Biochemist: The target is YwqK, the antitoxin of the YwqJK toxin-antitoxin module from Soonwooa.

Target sequence: MKRLIFIFLILSFKSLAFAQKEHKRYYSNGKLEESGQFDANEKAVGEWKYYYEEGNIERIETYDGDKVFAQSFWKNGKKHQISTSQNGYFLGTSLSYYENGQPWSIKNFVNGSFDGMQKSFYSNGKLEYIGFYKKGMRVGKWEYFHENGKRSIVATYDNDKNLSTDWYRDDGTPWKKEKNDYSTDGKLTVYFEEYHLNGKLERTGSFFEGVEVGIWEYYDEKGKLIERKEK

Starting minibinder: MRLRVLKWFVRRGRLVLQVPVEGEVYRVAVPAEGVSPRTIERAVDAANVYVSALEEAKEEDPELEHDPDDVERDVEAILEAVLSE

In silico complex, binder last:
């Protein structure tokens, strides 16, 4: 009994250690398109390389069991994307870059869900947005920017529930602000402000379930109250 | 709860999406030349929703087995629909 088990273990180990099948595929012009290797169960293992038709490297994937580390390149040879995945889902930090070499995005994952910091950039290198996820849901402050680098939107979340949103014009001046108040039965009251181009309050009031309610006040560009309506 | 994000990348003008089905990972590739990054992400989001629904169905009925051919066809159709606008 023990000798048969030992022999079986030795044979099984050797069988696994030598069971790899090389793989190559070519473009119609004869250049290498992809290369790698399979294990005995026809699963990808080790390093896999993928090429542009022009012959330069496009993508490298490294298999470590069900985990895959990947890096890809633009045709000009600059980095495009770097990621890790497990069982077909993203894991850890994913990075991407524009063709000009500038960062494009940073995304973080835990167990396939967004978790931690996320940010993106415009191709000119300016920040597009930054925020945080926890267990796949937006949390805290999320800042969005116009392409000119000026603030566009600042929003606050409690597990994907939007608590407030501030909007800014292309020149960075305030446009609108909302603060959301959710009742225990889920009805929404929104406290609203809108601003003149010079940054002074233009009007303020409230909405209940999307309908104007309560006192609405309107101001001229000098800050003088010009109208008050009860709705 | 936020959905898990399937691994995807663009290679040779095609969107490649990895789809786990019954413990195996399959690749679905559809044309994506000229498609904006934002539209690609919307297509991936739609596929994430579909795969999440398959996982939920499996949790409610553990003996349910999804046919990989059906899943790949469905994912392909979802991606093509979003990418074509």
């Amino acid at each position: 009994m023990k000798r048969l088990i030992f022999i079986f273990l030795i044979l099984s180990f050797k069988s696994l250690a030598f069971a790899q099948k090389e793989h190559k595929r070519y473009y119609s012009n004869g250049k290498l398109e992809e290369s790698g290797q399979f294990d005995a169960n026809e699963k990808a293992v080790g390093e896999w390389k993928y090429y542009y038709e022009e012959g330069n490297i496009e993508r490298i994937e490294t298999y470590d069991g069900d985990k895959v580390f990947a890096q890809s390149f633009w045709k000009n040879g600059k980095k495009h994307q770097i990621s890790t995945s497990q069982n077909g889902y993203f894991l850890g930090t994913s990075l991407s870059y524009y063709e000009n070499g500038q960062p494009w995005s940073i995304k973080n994952f835990v167990n396939g869900s967004f978790d931690g910091m996320q940010k993106s950039f415009y191709s000119n290198g300016k920040l597009e947005y930054i925020g945080f996820y926890k267990k796949g849901m937006r949390v805290g402050k999320w800042e969005y920017f116009h392409e000119n680098g000026k603030r566009s939107i600042v929003a606050t979340y409690d597990n994907d529930k939007n608590l407030s949103t501030d909007w800014y014009r292309d020149d960075g001046t305030p446009w609108k602000k909302e603060k959301n108040d959710y009742s225990t039965d889920g009805k929404l009251t929104v406290y609203f402000e809108e601003y003149h181009l010079n940054g002074k309050l233009e009007r303020t009031g409230s909405f209940f379930e999307g309908v104007e309610v309560g006192i609405w006040e309107y101001y001229d560009e000098k800050g003088k109250l010009i109208e008050r309506k009860e709705k | 709860m936020r959905l898990r994000v399937l691994k995807w990348f663009v290679r040779r003008g095609r969107l490649v999406l990895q789809v786990p089905v019954e413990g195996e990972v399959y690749r679905v590739a559809v044309p994506a030349e000229g498609v904006s990054p934002r539209t690609i992400e919307r297509a991936v989001d739609a596929a994430n929703v579909y795969v999440s629904a398959l996982e939920e169905a499996k949790e409610e009925d553990p003996e349910l087995e999804h046919d990989p051919d059906d899943v790949e066809r469905d994912v392909e159709a979802i991606l093509e629909a979003v990418l074509s606008e």

Structural biologist: The structures and binding effects here are all model predictions, so experiments might show something different.

Biochemist: What does K7W/E24F/R27Q do? The binder's Lys7, in a loop, lies against target Ser85 and Phe90 and pairs with Glu61. Its strand residues Glu24 and Arg27 form salt bridges to target Lys43 and Glu61, respectively.

Structural biologist: The design ranks far lower, with no reliable bound arrangement. Added bulk or lost charge pairing could be responsible, but the mutations can't be judged separately.

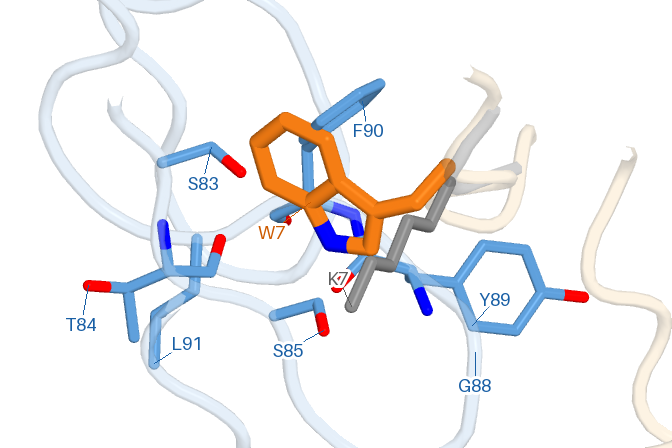
K7W is overlaid on the parent's pose near target Ser85 and Phe90, with the old side chain gray, the new one orange and target residues blue. Throughout, dashed lines are the polar contacts of just the one model drawn; the text counts only contacts that most of the models share.

Biochemist: And Q18R? Gln18, on the binder's second strand, only grazes target Ser85 and Gly88.

Structural biologist: It is predicted to boost binding and becomes the parent. Arg18 forms a salt bridge to target Glu61, which binder Arg27 gives up. Binder Arg2 also gains contact with target Lys135, and binder Leu3 with Ser113, so the benefit may extend beyond the new charge pair.

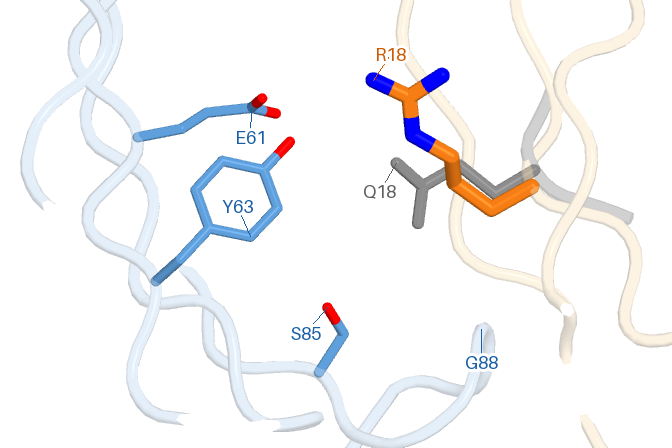
Q18R is shown with target Glu61, Tyr63, Ser85 and Gly88.

Biochemist: How about L6D/F9L/R18L? In the binder, loop residue Leu6 rests on target Tyr89, first-strand Phe9 on target Arg59, and Arg18 pairs with target Glu61.

Structural biologist: It ranks much lower, and the binder can't be placed with confidence. The design puts a charge beside an aromatic ring, removes a ring of its own and gives up a salt bridge, any of which might contribute.

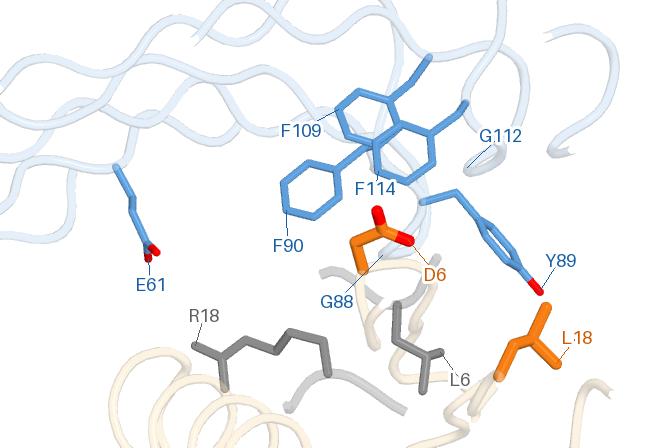
L6D and R18L appear with target Glu61, Tyr89 and Phe90.

Biochemist: What about V25D? Val25, on the binder's third strand, sits against target Asn87 and Gly88.

Structural biologist: That is predicted to diminish binding. Asp25 makes no lasting target contact, and the salt bridges from binder Arg18 and Glu24 disappear. A carboxylate probably prefers water to the snug spot that valine fills.

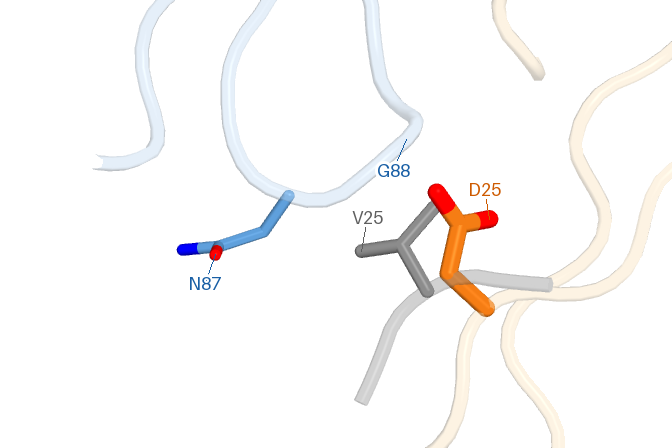
V25D is drawn beside target Asn87 and Gly88.

Biochemist: Take V5I/K7P/R18H. The binder's Val5 makes backbone hydrogen bonds with target Phe90 and Gly112, and touches Phe90, Phe109 and Phe114. Its Lys7 bonds backbone to backbone with target Gly88 and, like its Arg18, pairs with target Glu61.

Structural biologist: The ranking falls sharply, and no dependable pose emerges. Proline lacks an amide hydrogen and could disrupt the backbone pairing, while isoleucine could crowd the phenylalanines. Neither idea is tested alone here.

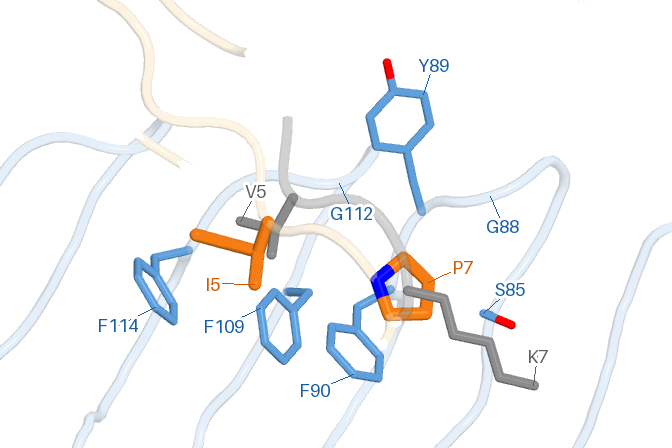
V5I and K7P are shown among target Gly88, Phe90, Phe109 and Phe114.

Biochemist: What happens with R4N? Arg4, in the binder's opening loop, lies along target Tyr89 and Gly112 and hydrogen-bonds to the Asn111 backbone.

Structural biologist: It is predicted to diminish binding greatly. Asn4 still touches both residues, but bonds to target Ser113 instead of Asn111, and binder Arg2 loses target Lys135. Arginine's reach may matter, though that modest rearrangement doesn't fully explain so large a drop.

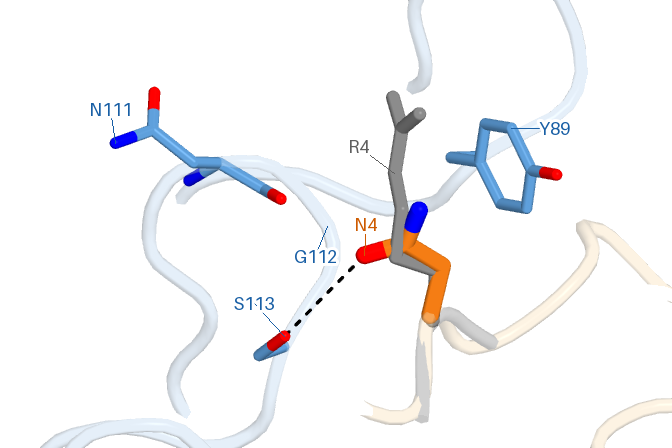
R4N appears with target Tyr89, Asn111, Gly112 and Ser113.

Biochemist: And R2K/R12M/E55R? The binder's Arg2 contacts target Ser113 and Lys135. Its Arg12, in a loop, touches target Tyr27 and pairs with Glu33, while its helical Glu55 hydrogen-bonds to target Tyr89.

Structural biologist: This ranks far lower, leaving the binder's position uncertain. Methionine can't form a salt bridge, and arginine can't accept hydrogen bonds as glutamate does. Both are plausible costs, but neither is isolated.

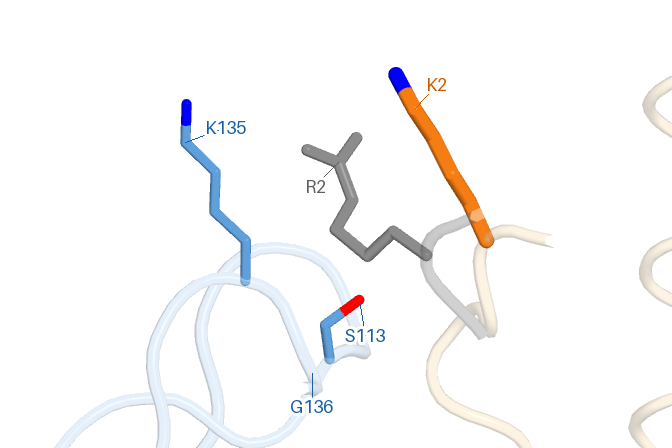
R2K is overlaid on the parent's pose near target Ser113, Lys135 and Gly136.

Biochemist: What of Y50R? The binder's Tyr50 is on its first helix and has no steady contact with the target.

Structural biologist: It ranks higher, so Arg50 joins Arg18 in the parent. Arg50 makes no steady target contact either, and binder Arg2 loses its contact with target Lys135. The contacts don't account for this gain.

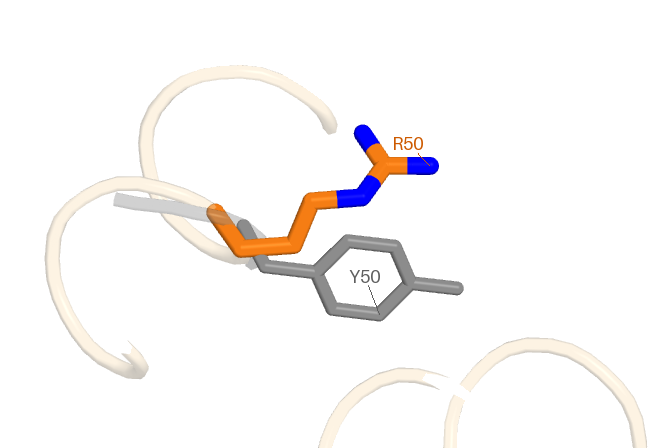
Y50R is shown with no target residue close enough to draw.

Biochemist: How does F9Y fare? The binder's Phe9 leans on target Arg59.

Structural biologist: Predicted binding is essentially unchanged, and the parent stays. Tyr9 leans on the same arginine. Either ring offers a flat face to the positively charged side chain, and the hydroxyl seems to add little.

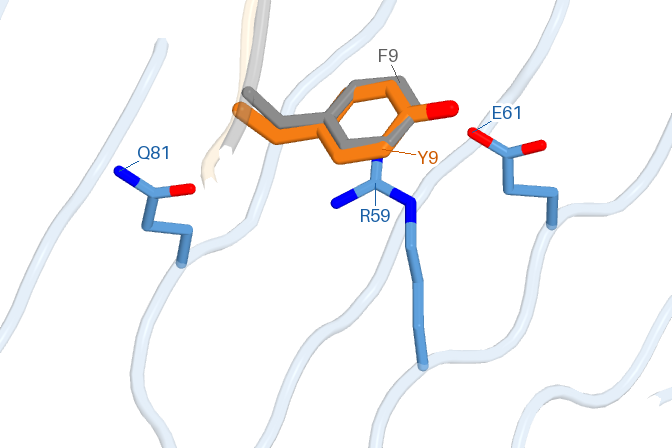
F9Y is drawn with target Arg59, Glu61 and Gln81.

Biochemist: And K7L? Besides its backbone bond to target Gly88 and its packing against Ser85 and Phe90, the binder's Lys7 pairs with target Glu61 and sits near the like-charged Arg59.

Structural biologist: It ranks about level and isn't kept. Leu7 preserves the packing and backbone bond, while binder Arg18 gains a hydrogen bond to target Tyr63. The charge appears dispensable, perhaps because attraction to Glu61 and repulsion from Arg59 roughly cancel.

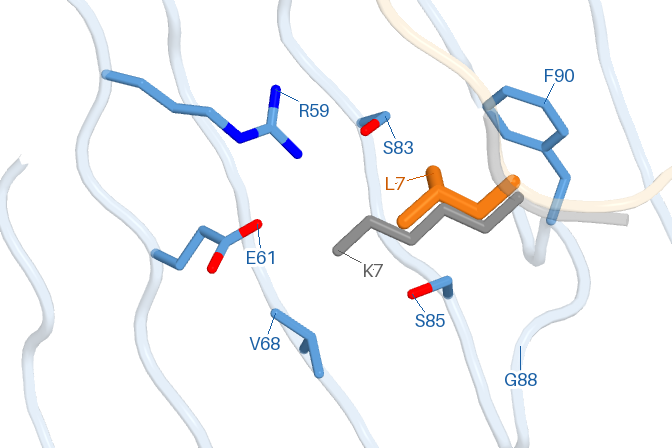
K7L is shown with target Arg59, Glu61, Ser85, Gly88 and Phe90.

Biochemist: What about F9L alone, replacing the binder's ring against target Arg59?

Structural biologist: It is predicted to diminish binding severely, with no trustworthy pose. Since tyrosine is tolerated, the position seems to need an aromatic ring rather than just a hydrophobic group. This mutation might also suffice to explain the L6D/F9L/R18L result.

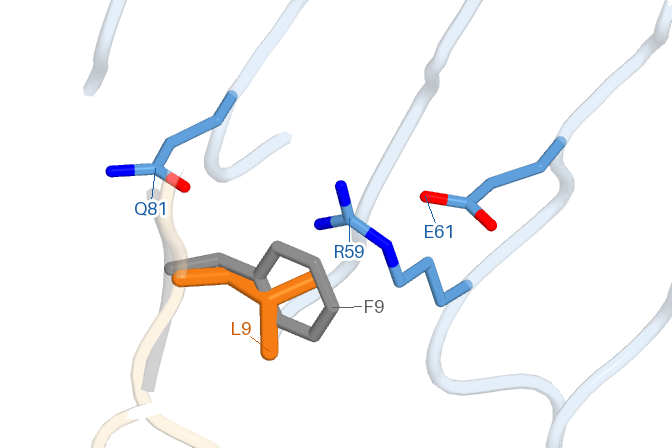
F9L is overlaid on the parent's pose near target Arg59, Glu61 and Gln81.

Biochemist: Consider F9M/P20Q/V25I. On the binder's strands, Phe9 meets target Arg59, Pro20 meets target Tyr89, and Val25 meets target Asn87 and Gly88.

Structural biologist: It ranks much lower, and the complex is too uncertain to read contacts from. Losing the ring at position 9 fits the leucine result, although the other mutations may contribute.

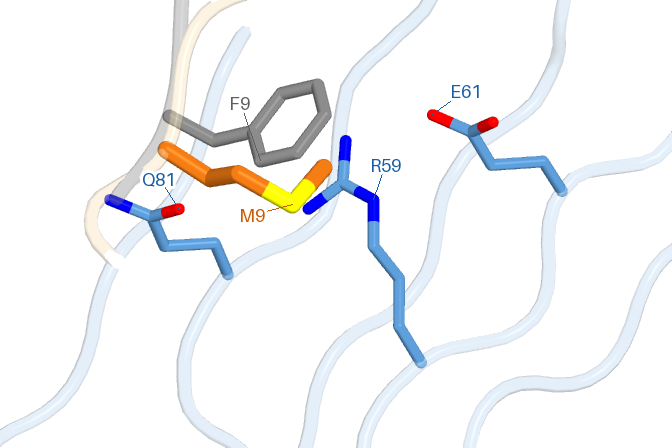
F9M is overlaid on the parent's pose beside target Arg59, Glu61 and Gln81.

Biochemist: What does L6F do? The binder's Leu6 sits against target Tyr89.

Structural biologist: Predicted binding drops steeply, and no convincing pose remains. Two rings might seem natural partners, but a larger, stiffer side chain may not fit here, where the binder's neighboring residues pair their backbone with the target's.

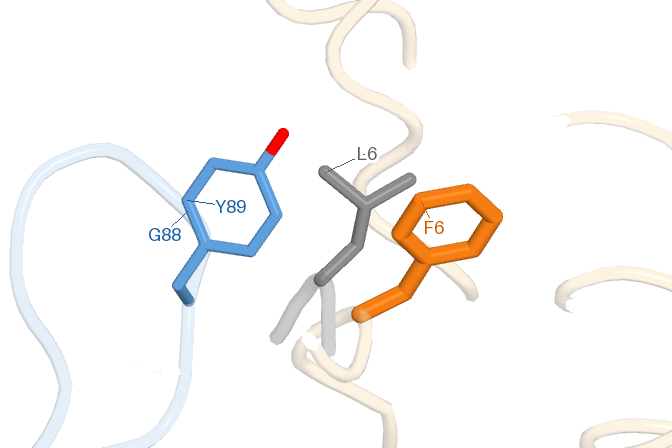
L6F appears next to target Gly88 and Tyr89.

Biochemist: And V5G/F9Y/R50Y? The binder's Val5 touches target Phe90, Phe109 and Phe114 and makes backbone bonds to Phe90 and Gly112. Its Phe9 rests on target Arg59, and its Arg50 has no steady partner.

Structural biologist: This is predicted to boost binding greatly and becomes the parent. Gly5 keeps the backbone bonds without the side-chain packing, Tyr9 stays on Arg59, and the restored Tyr50 remains free of the target. Binder Leu3 trades its bond to target Ser113 for backbone pairing with Phe114, and packs against Phe114 and Tyr133. The salt bridges from binder Arg18 and Glu24 are lost.

Glycine may let the loop settle closer to the target. F9Y alone is neutral and R50Y undoes a gain, which points toward V5G, but no design isolates it.

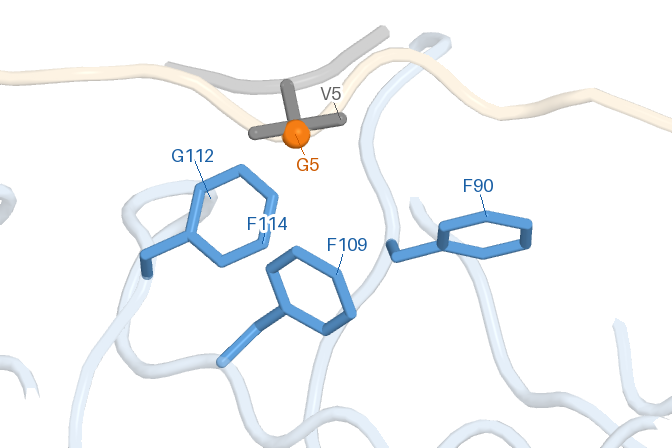
V5G is shown with target Phe90, Phe109, Gly112 and Phe114.

Biochemist: How about R4A/R11Y/E55D? The binder's Arg4 now contacts target Tyr89, Asn111, Gly112 and Ser113. Its Arg11, on the first strand, pairs with target Glu33 and Glu58 and touches the target's Tyr50. Its Glu55 bonds to target Tyr89.

Structural biologist: The design ranks far lower and has no well-defined pose. Shortening Arg4 echoes R4N, but removing Arg11's charge or reducing Glu55's reach could also be costly.

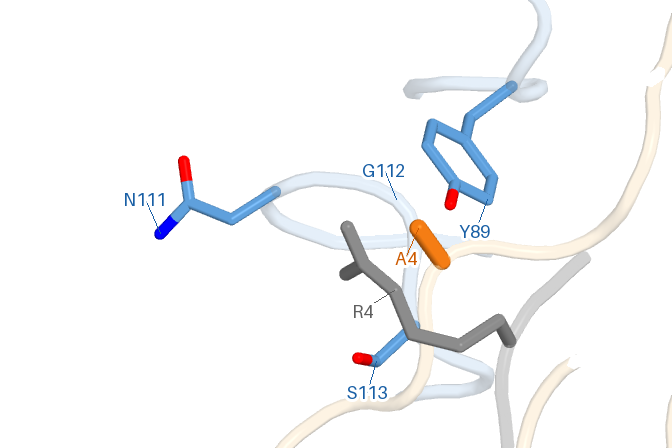
R4A is overlaid on the parent's pose near target Tyr89, Asn111, Gly112 and Ser113.

Biochemist: And R4H/R11K/R18I? The binder's Arg4 and Arg11 have those same partners, while its Arg18 now just brushes target Gly88.

Structural biologist: It is predicted to diminish binding substantially. His4 keeps target Tyr89 and bonds to the Gly112 backbone, but loses the bonds to Asn111 and Ser113. Lys11 retains the target's Tyr50 but neither salt bridge, and Ile18 rests on target Gly88. Binder Lys7, Trp8 and Val10 also lose contacts. Arginine's broad, multi-donor tip may be hard to replace at 4 and 11, though the effects are entangled.

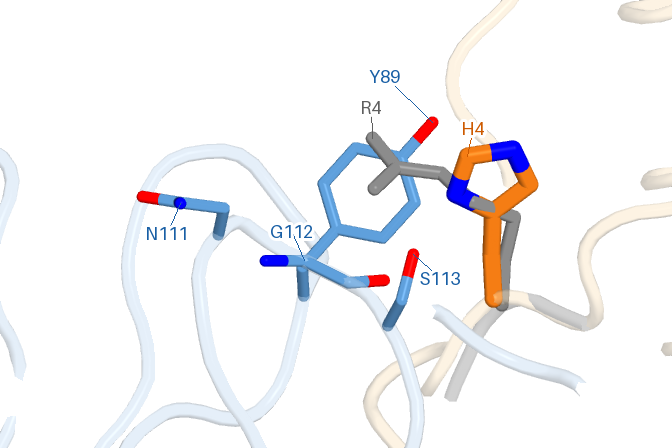
R4H is drawn with target Tyr89, Asn111, Gly112 and Ser113.

Biochemist: What about R2K alone? Arg2, near the binder's amino terminus, lies against target Ser113 and Lys135.

Structural biologist: The ranking barely moves, so the parent is retained. Lys2 keeps both contacts, and binder Arg11 gains a salt bridge to target Glu34. Either long side chain seems adequate, which suggests that R2K/R12M/E55R suffers from its other mutations, although its parent differs.

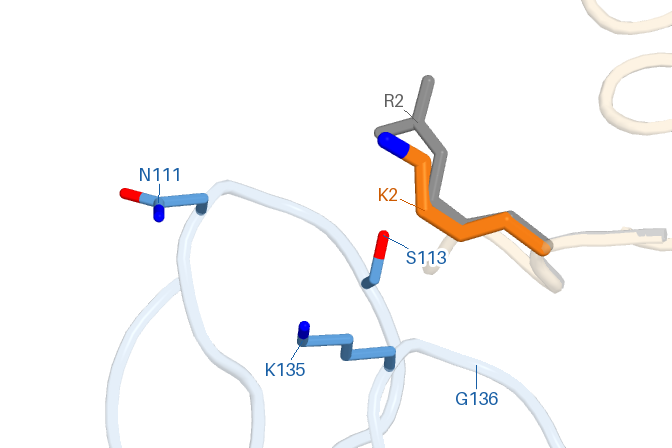
R2K appears with target Asn111, Ser113, Lys135 and Gly136.

Biochemist: And L3I/V25A/R38F? The binder's Leu3 pairs its backbone with target Phe114 and Gly136, packing against both and Tyr133. Its Val25 touches target Asn87 and Gly88, and its Arg38, on the first helix, pairs with target Glu128.

Structural biologist: That ranks much lower. Ile3 keeps the backbone bonds but packs only against Phe114, and Ala25 hardly reaches its partners. Phe38 touches target Tyr122 and Glu128 without a salt bridge. Looser packing and the missing charge pair may share the blame.

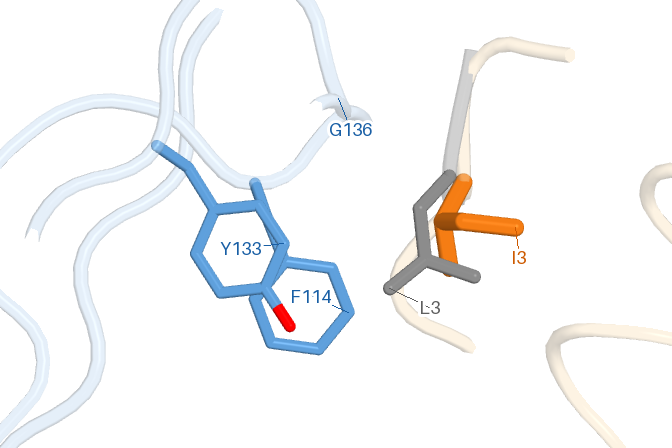
L3I is shown with target Phe114, Tyr133 and Gly136.

Biochemist: Which design is best overall?

Structural biologist: The one carrying V5G/F9Y/Q18R, with binder position 50 back to tyrosine. It ranks far higher than the start, and its predicted interface is confident.

Final sequence: MRLRGLKWYVRRGRLVLRVPVEGEVYRVAVPAEGVSPRTIERAVDAANVYVSALEEAKEEDPELEHDPDDVERDVEAILEAVLSE

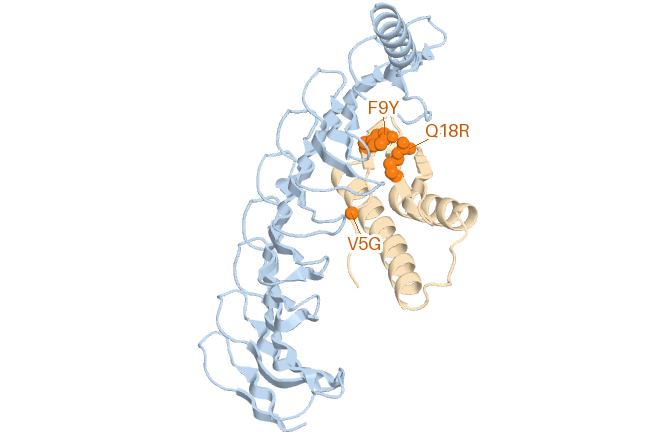
The final complex shows the target in pale blue, the binder in pale orange and side chains that differ from the start as orange spheres.

Biochemist: So what does this target want from a binder?

Structural biologist: The predictions favor a loop that pairs its backbone with target Gly88, Phe90, Gly112, Phe114 and Gly136, through binder positions 3, 5 and 7. The best design has leucine at 3 and glycine at 5, though neither is tested alone. Binder position 4 favors arginine and 6 favors leucine, both against target Tyr89. Position 7 accepts lysine or leucine, and 2 accepts arginine or lysine.

On the binder's strands, the predictions favor an aromatic ring at 9 against target Arg59 and a compact nonpolar valine at 25. Binder Arg11 and Arg12 meet the acidic patch at target Glu33 and Glu58, and binder Arg38 and Glu55 engage target Glu128 and Tyr89, though these are only changed in combinations. Binder Trp8, Pro37 and Ile40 cover target Trp104 and are never varied.

The changes to avoid are a shorter side chain at 4, phenylalanine at 6, loss of the ring at 9 and aspartate at 25. Close fit along the loop appears to matter more to predicted binding than keeping every salt bridge.